A tryptophan on a β-strand of S-adenosylmethionine decarboxylase proenzyme, from Verrucomicrobiota, was the landmark of the site addressed by an 85-residue minibinder. Around it spread a sheet surface of valines, histidines and other aromatic rings, interrupted by a few charged side chains.

The target sequence: MKTLGYHTLIELCGCDPERLKRVRDVRRWMLEAARLANGTVVRAVFHGFSPWGVSGVVVIAESHLTIHTWPEHGYAAVDVFSCSARLKQAAVREYLRAALGARRVTSLRLRRGPTDDAGPVRVPGPGSPKKPRRGTPRG

The starting binder sequence: MDDDDRFFDFDDADDAKLFREIFMPSLKRALNALVAGRNDPRRRRLAQEFLARLERIMARAPGGRITEETFRELDRAFDEFMRAQ

Modelled complex:
Amino acid sequence: MKTLGYHTLIELCGCDPERLKRVRDVRRWMLEAARLANGTVVRAVFHGFSPWGVSGVVVIAESHLTIHTWPEHGYAAVDVFSCSARLKQAAVREYLRAALGARRVTSLRLRRGPTDDAGPVRVPGPGSPKKPRRGTPRG
Amino acid sequence: MDDDDRFFDFDDADDAKLFREIFMPSLKRALNALVAGRNDPRRRRLAQEFLARLERIMARAPGGRITEETFRELDRAFDEFMRAQ
Repeated sequence: MKTLGYHTLIELCGCDPERLKRVRDVRRWMLEAARLANGTVVRAVFHGFSPWGVSGVVVIAESHLTIHTWPEHGYAAVDVFSCSARLKQAAVREYLRAALGARRVTSLRLRRGPTDDAGPVRVPGPGSPKKPRRGTPRG
Repeated sequence: MDDDDRFFDFDDADDAKLFREIFMPSLKRALNALVAGRNDPRRRRLAQEFLARLERIMARAPGGRITEETFRELDRAFDEFMRAQ
């Protein structure tokens, strides 16, 4: 079975609100995360919303990272899409956890391609990210 | 100095595509995740109304282009949503 790409959804909770407010800081950390993941940045676009909140996209060859911050909730949502398993996605997660001061980090990886997974990339619900272990293949 | 808050260049076809195909879907996923972690029907309704508003703004964009006015509407919609929370 062939995987066309990996989409990792990273939830950073309990972040330091001050670290989520300024475009300059968030942009700098996202670019460093891309570098640590062994990515070469092709394009980066960031935007600050009023009163605060930062959204951004970093394009890395055939891959990309996105971030959306909510300082009022101490929350940041980071997506990592990669056509290659070689992109160091764990490096992205660990670096951003420390940079944003997240107290809890969870992630969900979705494989794109002809697999038995749920369909293409979907926005997970609160009960979906925690998959039960299936230990009884014949029943 | 002010370049840290770099804006999408919607006259650039690559930026317009990046906005439609990567930025907007990731924002929708983030919003759904944000409200899904809370058992709050009011916030869920606010997020759904906000997402529907974004879709309407995008659908009204002249010739499918995201003009500065279109983006200003998106920005206002986002600001109002953040204040309502």

All structures and binding effects here were computed rather than measured, so experiments might show otherwise.

In the starting model, the binder's first helix lay across the sheet, with Leu18 and Phe23 against target valines and Ala30, Leu31 and Leu34 gathered around target Trp70. The third helix ran past target His47, Phe49 and Ser50, and the N-terminal loop reached target Val45 and His47. A script chose the swaps, making each mutant from the best design so far, called the reference.

The mutant with binder Arg29 to Ile was predicted to underperform the reference in binding. From the first helix, the arginine had formed a salt bridge with target Asp79, whereas isoleucine rested against target Leu9. New packing elsewhere, including binder Phe23 against target Phe49, apparently did not compensate. The lost charge pair may have mattered, as may the placing of a short, β-branched side chain in a helix. The swap was dropped.

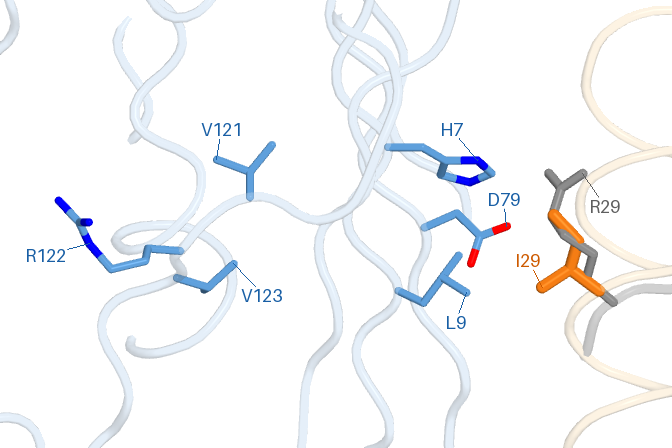
Binder Arg29 to Ile, with the old side chain in gray, the new one in orange, and target residues including His7, Leu9 and Asp79 in blue. In every panel, a dashed line is a polar contact in that particular model; the text follows the consensus of the predictions, so the two can differ.

With binder Glu68 to Ala and Phe81 to Tyr, the computed affinity held steady. Neither third-helix position made lasting contact with the target before or after, which probably explained the indifference. The reference stayed as it was.

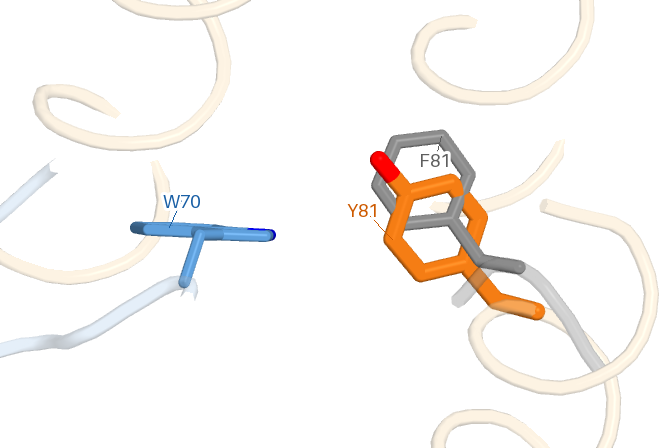
Binder Phe81 to Tyr, shown with target Trp70.

For binder Leu27 to Asn, the verdict was much weaker predicted binding. Leu27, in the first helix, had lain against target His68 and hydrogen-bonded to it through the backbone. The mutant could not be placed reliably on the target and was discarded. A small polar amide was presumably a poor substitute for a hydrocarbon covering the histidine ring, since burying an amide is costly unless it finds partners.

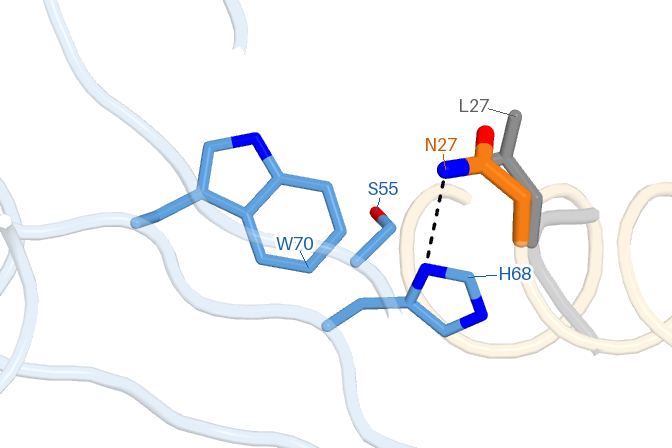
Binder Leu27 to Asn, with target Ser55, His68 and Trp70.

Binder Arg43 to Leu read as a probable gain in modelled affinity. This second-helix arginine had leaned on target His73, while leucine only grazed it, so the contacts did not explain the gain. Removing a positive charge near the histidine was one possible benefit. The mutant became the reference.

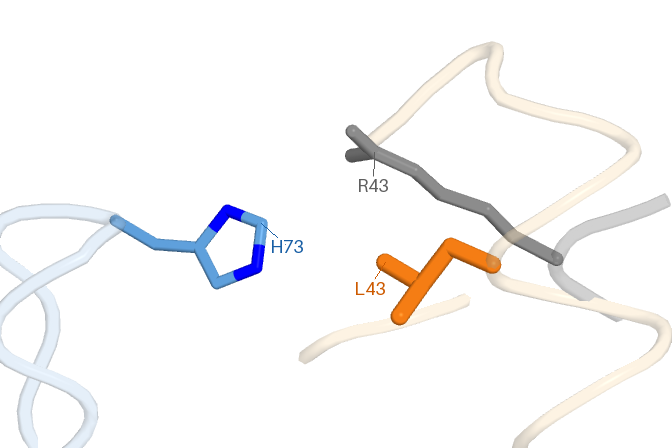
Binder Arg43 to Leu, shown with target His73.

Under the swap of binder Met82 to Tyr, interaction with the target was expected to be essentially unaffected. Methionine, late in the third helix, had touched target Trp70. Tyrosine kept that contact and extended to target Phe49, Trp52 and Gly53, while binder Phe7 lost its contact with target Val45. The wider footprint brought no clear advantage, and methionine stayed.

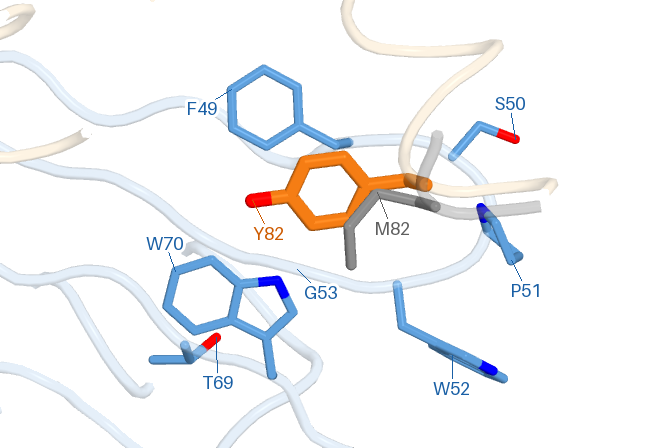
Binder Met82 to Tyr, with target residues including Phe49, Trp52, Gly53 and Trp70.

The mutant combining binder Ser26 to Arg and Gln85 to Met fell far short of the reference in predicted binding. Ser26, in the first helix, had sat against target Thr66 and hydrogen-bonded to target His68, and the terminal Gln85 had hydrogen-bonded to target His73. No dependable bound arrangement emerged, and both swaps were dropped. Arginine may have been too large for the serine's niche, although its effect could not be separated from that of the methionine.

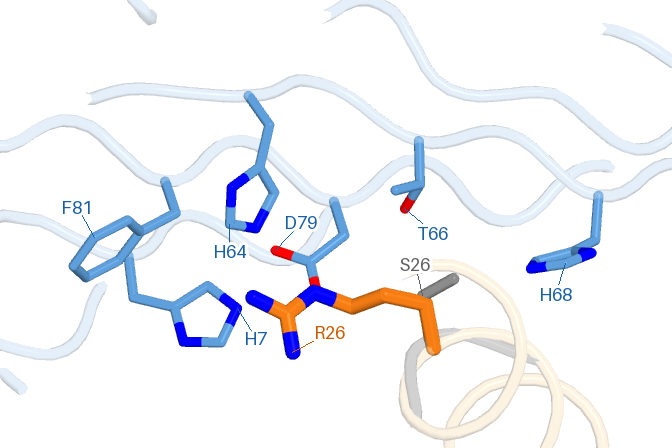
Binder Ser26 to Arg, with target residues including His64, Thr66, His68 and Asp79.

For binder Asp15 to Phe together with Leu34 to Met, the computed affinity declined sharply. At one end of the first helix, a salt bridge to target Arg43 gave way to a phenyl ring lying on target Val45. At the other, methionine kept the leucine's contacts with target Trp70 and His73 but missed target Tyr75. Binder Asp5 also lost its salt bridge to target Arg27, and binder Asp79 its hydrogen bond to the backbone of target Ser50. Either swap could have been responsible, and neither was kept.

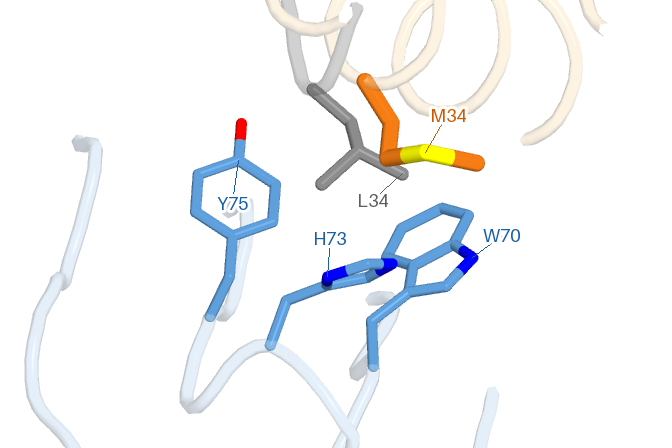
Binder Leu34 to Met, with target Trp70, His73 and Tyr75.

The verdict on binder Asp15 to Gln alone was a large loss in predicted binding. Glutamine still lay against target Arg43 but, being neutral, could not form the aspartate's salt bridge. This single swap suggested that the arginine needed an opposite charge at this position, which also fitted the result for the mutant containing Phe15. Aspartate was retained.

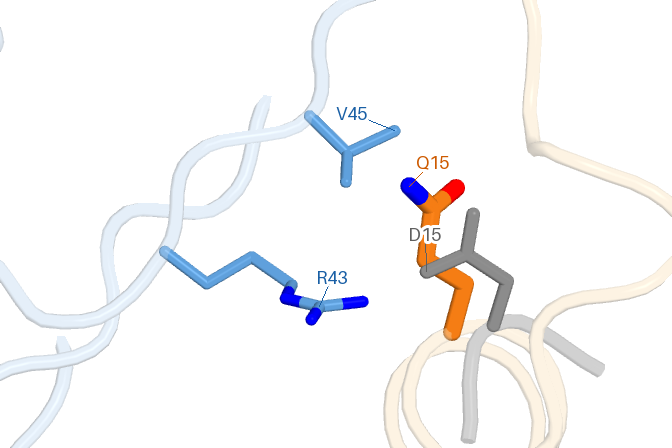
Binder Asp15 to Gln, with target Arg43 and Val45.

Binder Phe7 to Asp, paired with Leu54 to Gln, came out as a likely gain in computed affinity. In the N-terminal loop, phenylalanine had covered target Val45 and His47; aspartate stayed against His47 and added a hydrogen bond to it. Binder Arg6 now made a backbone-to-backbone hydrogen bond with target Phe46, binder Asp14 paired with target Arg43, and binder Leu18 reached target Val45. In exchange, binder Asp5 lost its salt bridge to target Arg27, and binder Phe23 left target His68.

The loop seemed to have settled more closely along the target strand. Position 54, in the second helix, had no persistent target contact in either form, but an indirect contribution could not be excluded. Both swaps passed into the new reference.

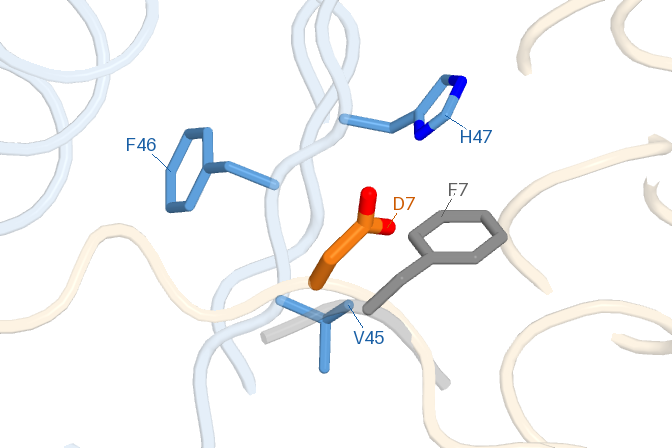
Binder Phe7 to Asp, with target Val45, Phe46 and His47.

With binder Met82 to Tyr on this new background, the modelled interaction was neither favoured nor disfavoured. Where methionine had met only target Trp70, tyrosine also touched target Phe49 and Gly53 and hydrogen-bonded to Trp70 and the backbone of target Thr69. Binder Leu27 gained contact with Trp70 as binder Phe78 lost it. The new bonds may only have repaid the cost of taking the hydroxyl out of water, and the swap was not adopted.

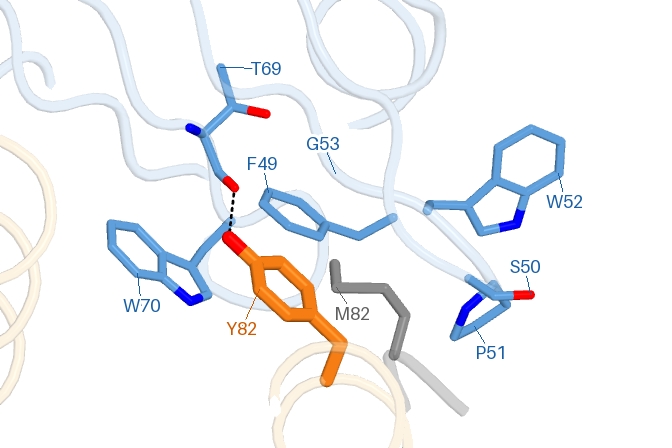
Binder Met82 to Tyr, with target residues including Phe49, Gly53, Thr69 and Trp70.

A mutant carrying binder Phe8 to Met, Leu18 to Pro, Phe71 to His and Phe78 to Tyr was predicted to underperform the reference by a wide margin. All had been packing positions: Phe8 on target Val45, Leu18 on target Val45, Val57 and Val59, Phe71 on target His47, and Phe78 on target Phe49 and Trp70. The mutant's position on the target was left uncertain, and it was discarded. Proline, which lacks the backbone NH that a helix uses, was a natural suspect, but no swap was tested alone.

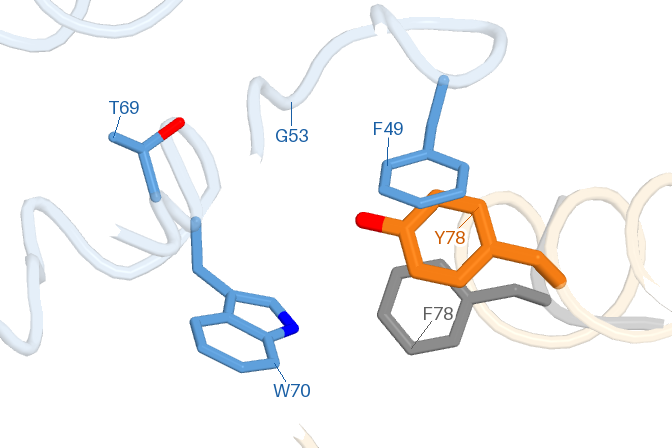
Binder Phe78 to Tyr, with the mutant laid onto the earlier design's pose beside target Phe49, Gly53, Thr69 and Trp70.

For binder Asp4 to Gly with Met82 to Tyr, the expected affinity stayed level. Loop position 4 only brushed target Arg27 in either form. Tyrosine again added packing and hydrogen bonds around target Trp70, which gained binder Leu27 and Phe81 as neighbours and lost binder Phe78. Contacts around the tryptophan thus appeared to be traded without net benefit, and the reference stood.

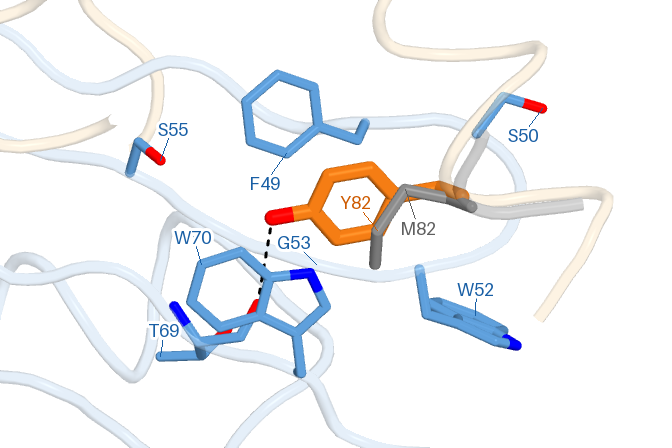
Binder Met82 to Tyr, with target residues including Phe49, Ser55, Thr69 and Trp70.

On binder Arg29 to Tyr, the verdict was steady predicted binding. The arginine's salt bridge to target Asp79 and its contacts with target His7 and Phe81 were replaced by packing against target Leu9, and binder Asp14 lost its pairing with target Arg43. The bridge at position 29 therefore seemed replaceable. Tyrosine's broad ring perhaps compensated where isoleucine had not, although the two were tried in different backgrounds. Arginine remained.

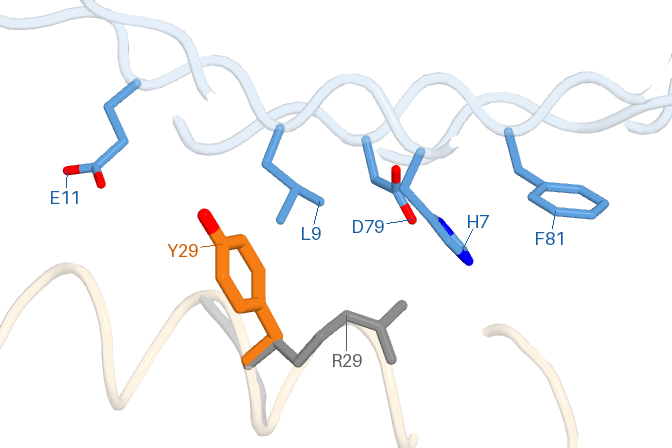
Binder Arg29 to Tyr, with target His7, Leu9, Glu11, Asp79 and Phe81.

Binder Leu43 to Met with Asp79 to Thr probably made no real difference to modelled affinity. Methionine restored fuller contact with target His73. Threonine, in the third helix, stayed against target Ser50 without the aspartate's hydrogen bond to its backbone, and the bridge from binder Asp14 to target Arg43 disappeared. These changes were either minor or offsetting, and neither swap was carried forward.

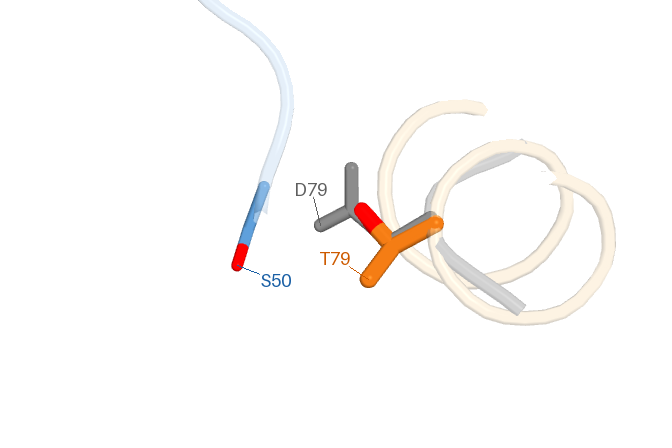
Binder Asp79 to Thr beside target Ser50, with the old binder laid onto the new pose.

Under the binder swaps Asp5 to Asn, Ile22 to Gln, Asp75 to Tyr and Phe78 to Leu, interaction with the target was predicted to be disfavoured. Asn5 added target Arg27 to an existing contact with target Val23. Gln22 kept target His64 but lost Val57, binder Tyr75 replaced a hydrogen bond to target His47 with packing, and Leu78 kept target Phe49 but no longer reached Trp70. Thinner hydrophobic cover plausibly outweighed gains such as a hydrogen bond from binder Ser26 to target Thr66, though no single swap could be blamed. All were dropped.

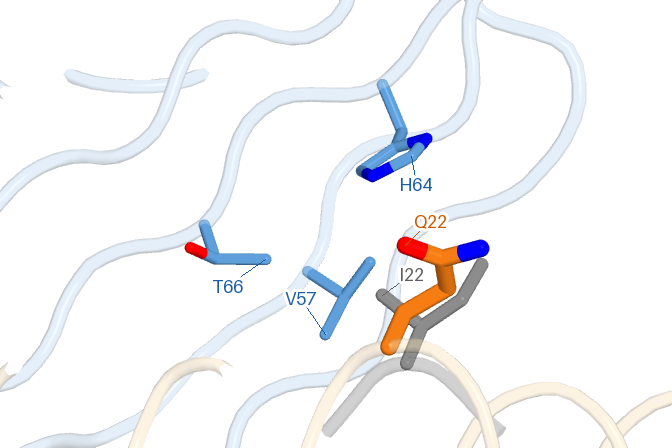
Binder Ile22 to Gln, with target Val57, His64 and Thr66.

The mutant with binder Ser26 to His and Met82 to Gln trailed far behind the reference in computed binding. Histidine hydrogen-bonded to target Thr66 and Asp79 but gave up the serine's bond to target His68. Glutamine bonded to target Glu72 instead of covering target Trp70, which also lost binder Phe78. New polar contacts were apparently a poor exchange, and the mutant was set aside. Both enlargements of Ser26 had accompanied large predicted losses, though each came with a second swap.

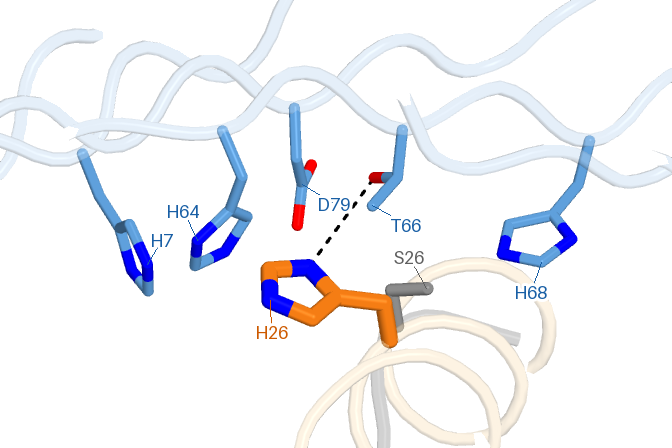
Binder Ser26 to His, with target His7, His64, Thr66, His68 and Asp79.

For binder Met1 to Asn, Asp5 to Val, Leu18 to Ile and Ala47 to Lys, the predicted affinity improved. Asp5 had touched only target Val23, whereas valine also lay along Arg24 and Arg27 of the same target helix, perhaps using the nonpolar stems of those arginines. Ile18 kept target Val57 and Val59 and exchanged Val45 for target Arg43. Binder Phe23 regained target His68, and binder Gln85 added a hydrogen bond to target Glu72. Binder positions 1 and 47 had no lasting target contact. The credit could not be divided, and all the swaps were kept.

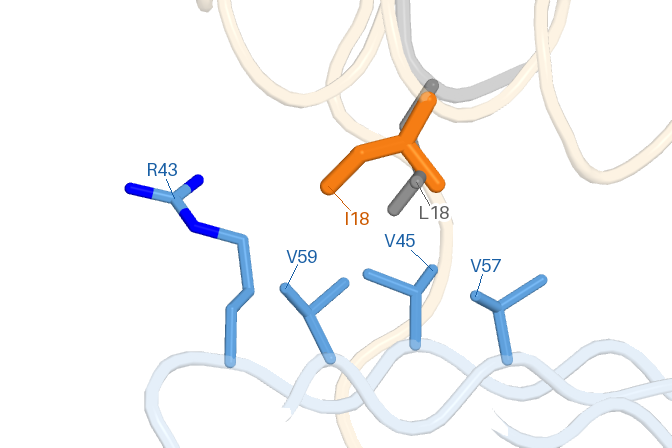
Binder Leu18 to Ile, with target Arg43, Val45, Val57 and Val59.

This mutant was the best design overall, with a confidently modelled interface and far better predicted binding than the start. It carried Met1 to Asn, Asp5 to Val, Phe7 to Asp, Leu18 to Ile, Arg43 to Leu, Ala47 to Lys and Leu54 to Gln.

Its sequence: NDDDVRDFDFDDADDAKIFREIFMPSLKRALNALVAGRNDPRLRRLKQEFLARQERIMARAPGGRITEETFRELDRAFDEFMRAQ

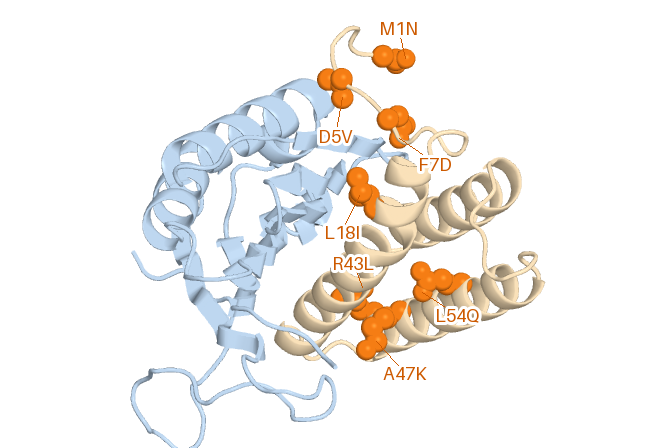
The whole final complex, with the target in pale blue, the binder in pale orange, and side chains that differ from the start as orange spheres.

The predictions favoured a binder that kept a hydrophobic face on the sheet. Binder Ile18, Ile22 and Phe23 covered the area around target Val57, and Leu27 covered target His68, while binder Ala30, Leu31, Leu34, Phe78 and Met82 surrounded target Trp70. Within that face, the preferred design kept a small hydrogen-bonding serine at position 26. At the rim, target Arg43 called for a carboxylate at binder position 15, joined in the final model by Asp12 and Asp14. Aspartate at 7 beside target His47 and valine at 5 against the target helix belonged to favoured combinations, and leucine was preferred to arginine at binder position 43.

Tyrosine was tolerated at binder positions 29 and 82 without predicted gain. The clearest things to avoid were neutralising Asp15, putting a polar amide at 27 and, less severely, placing isoleucine at 29. Combined swaps also cautioned against bulk at 26, proline in the first helix, and any thinning of the nonpolar cover over target Val57 and Trp70.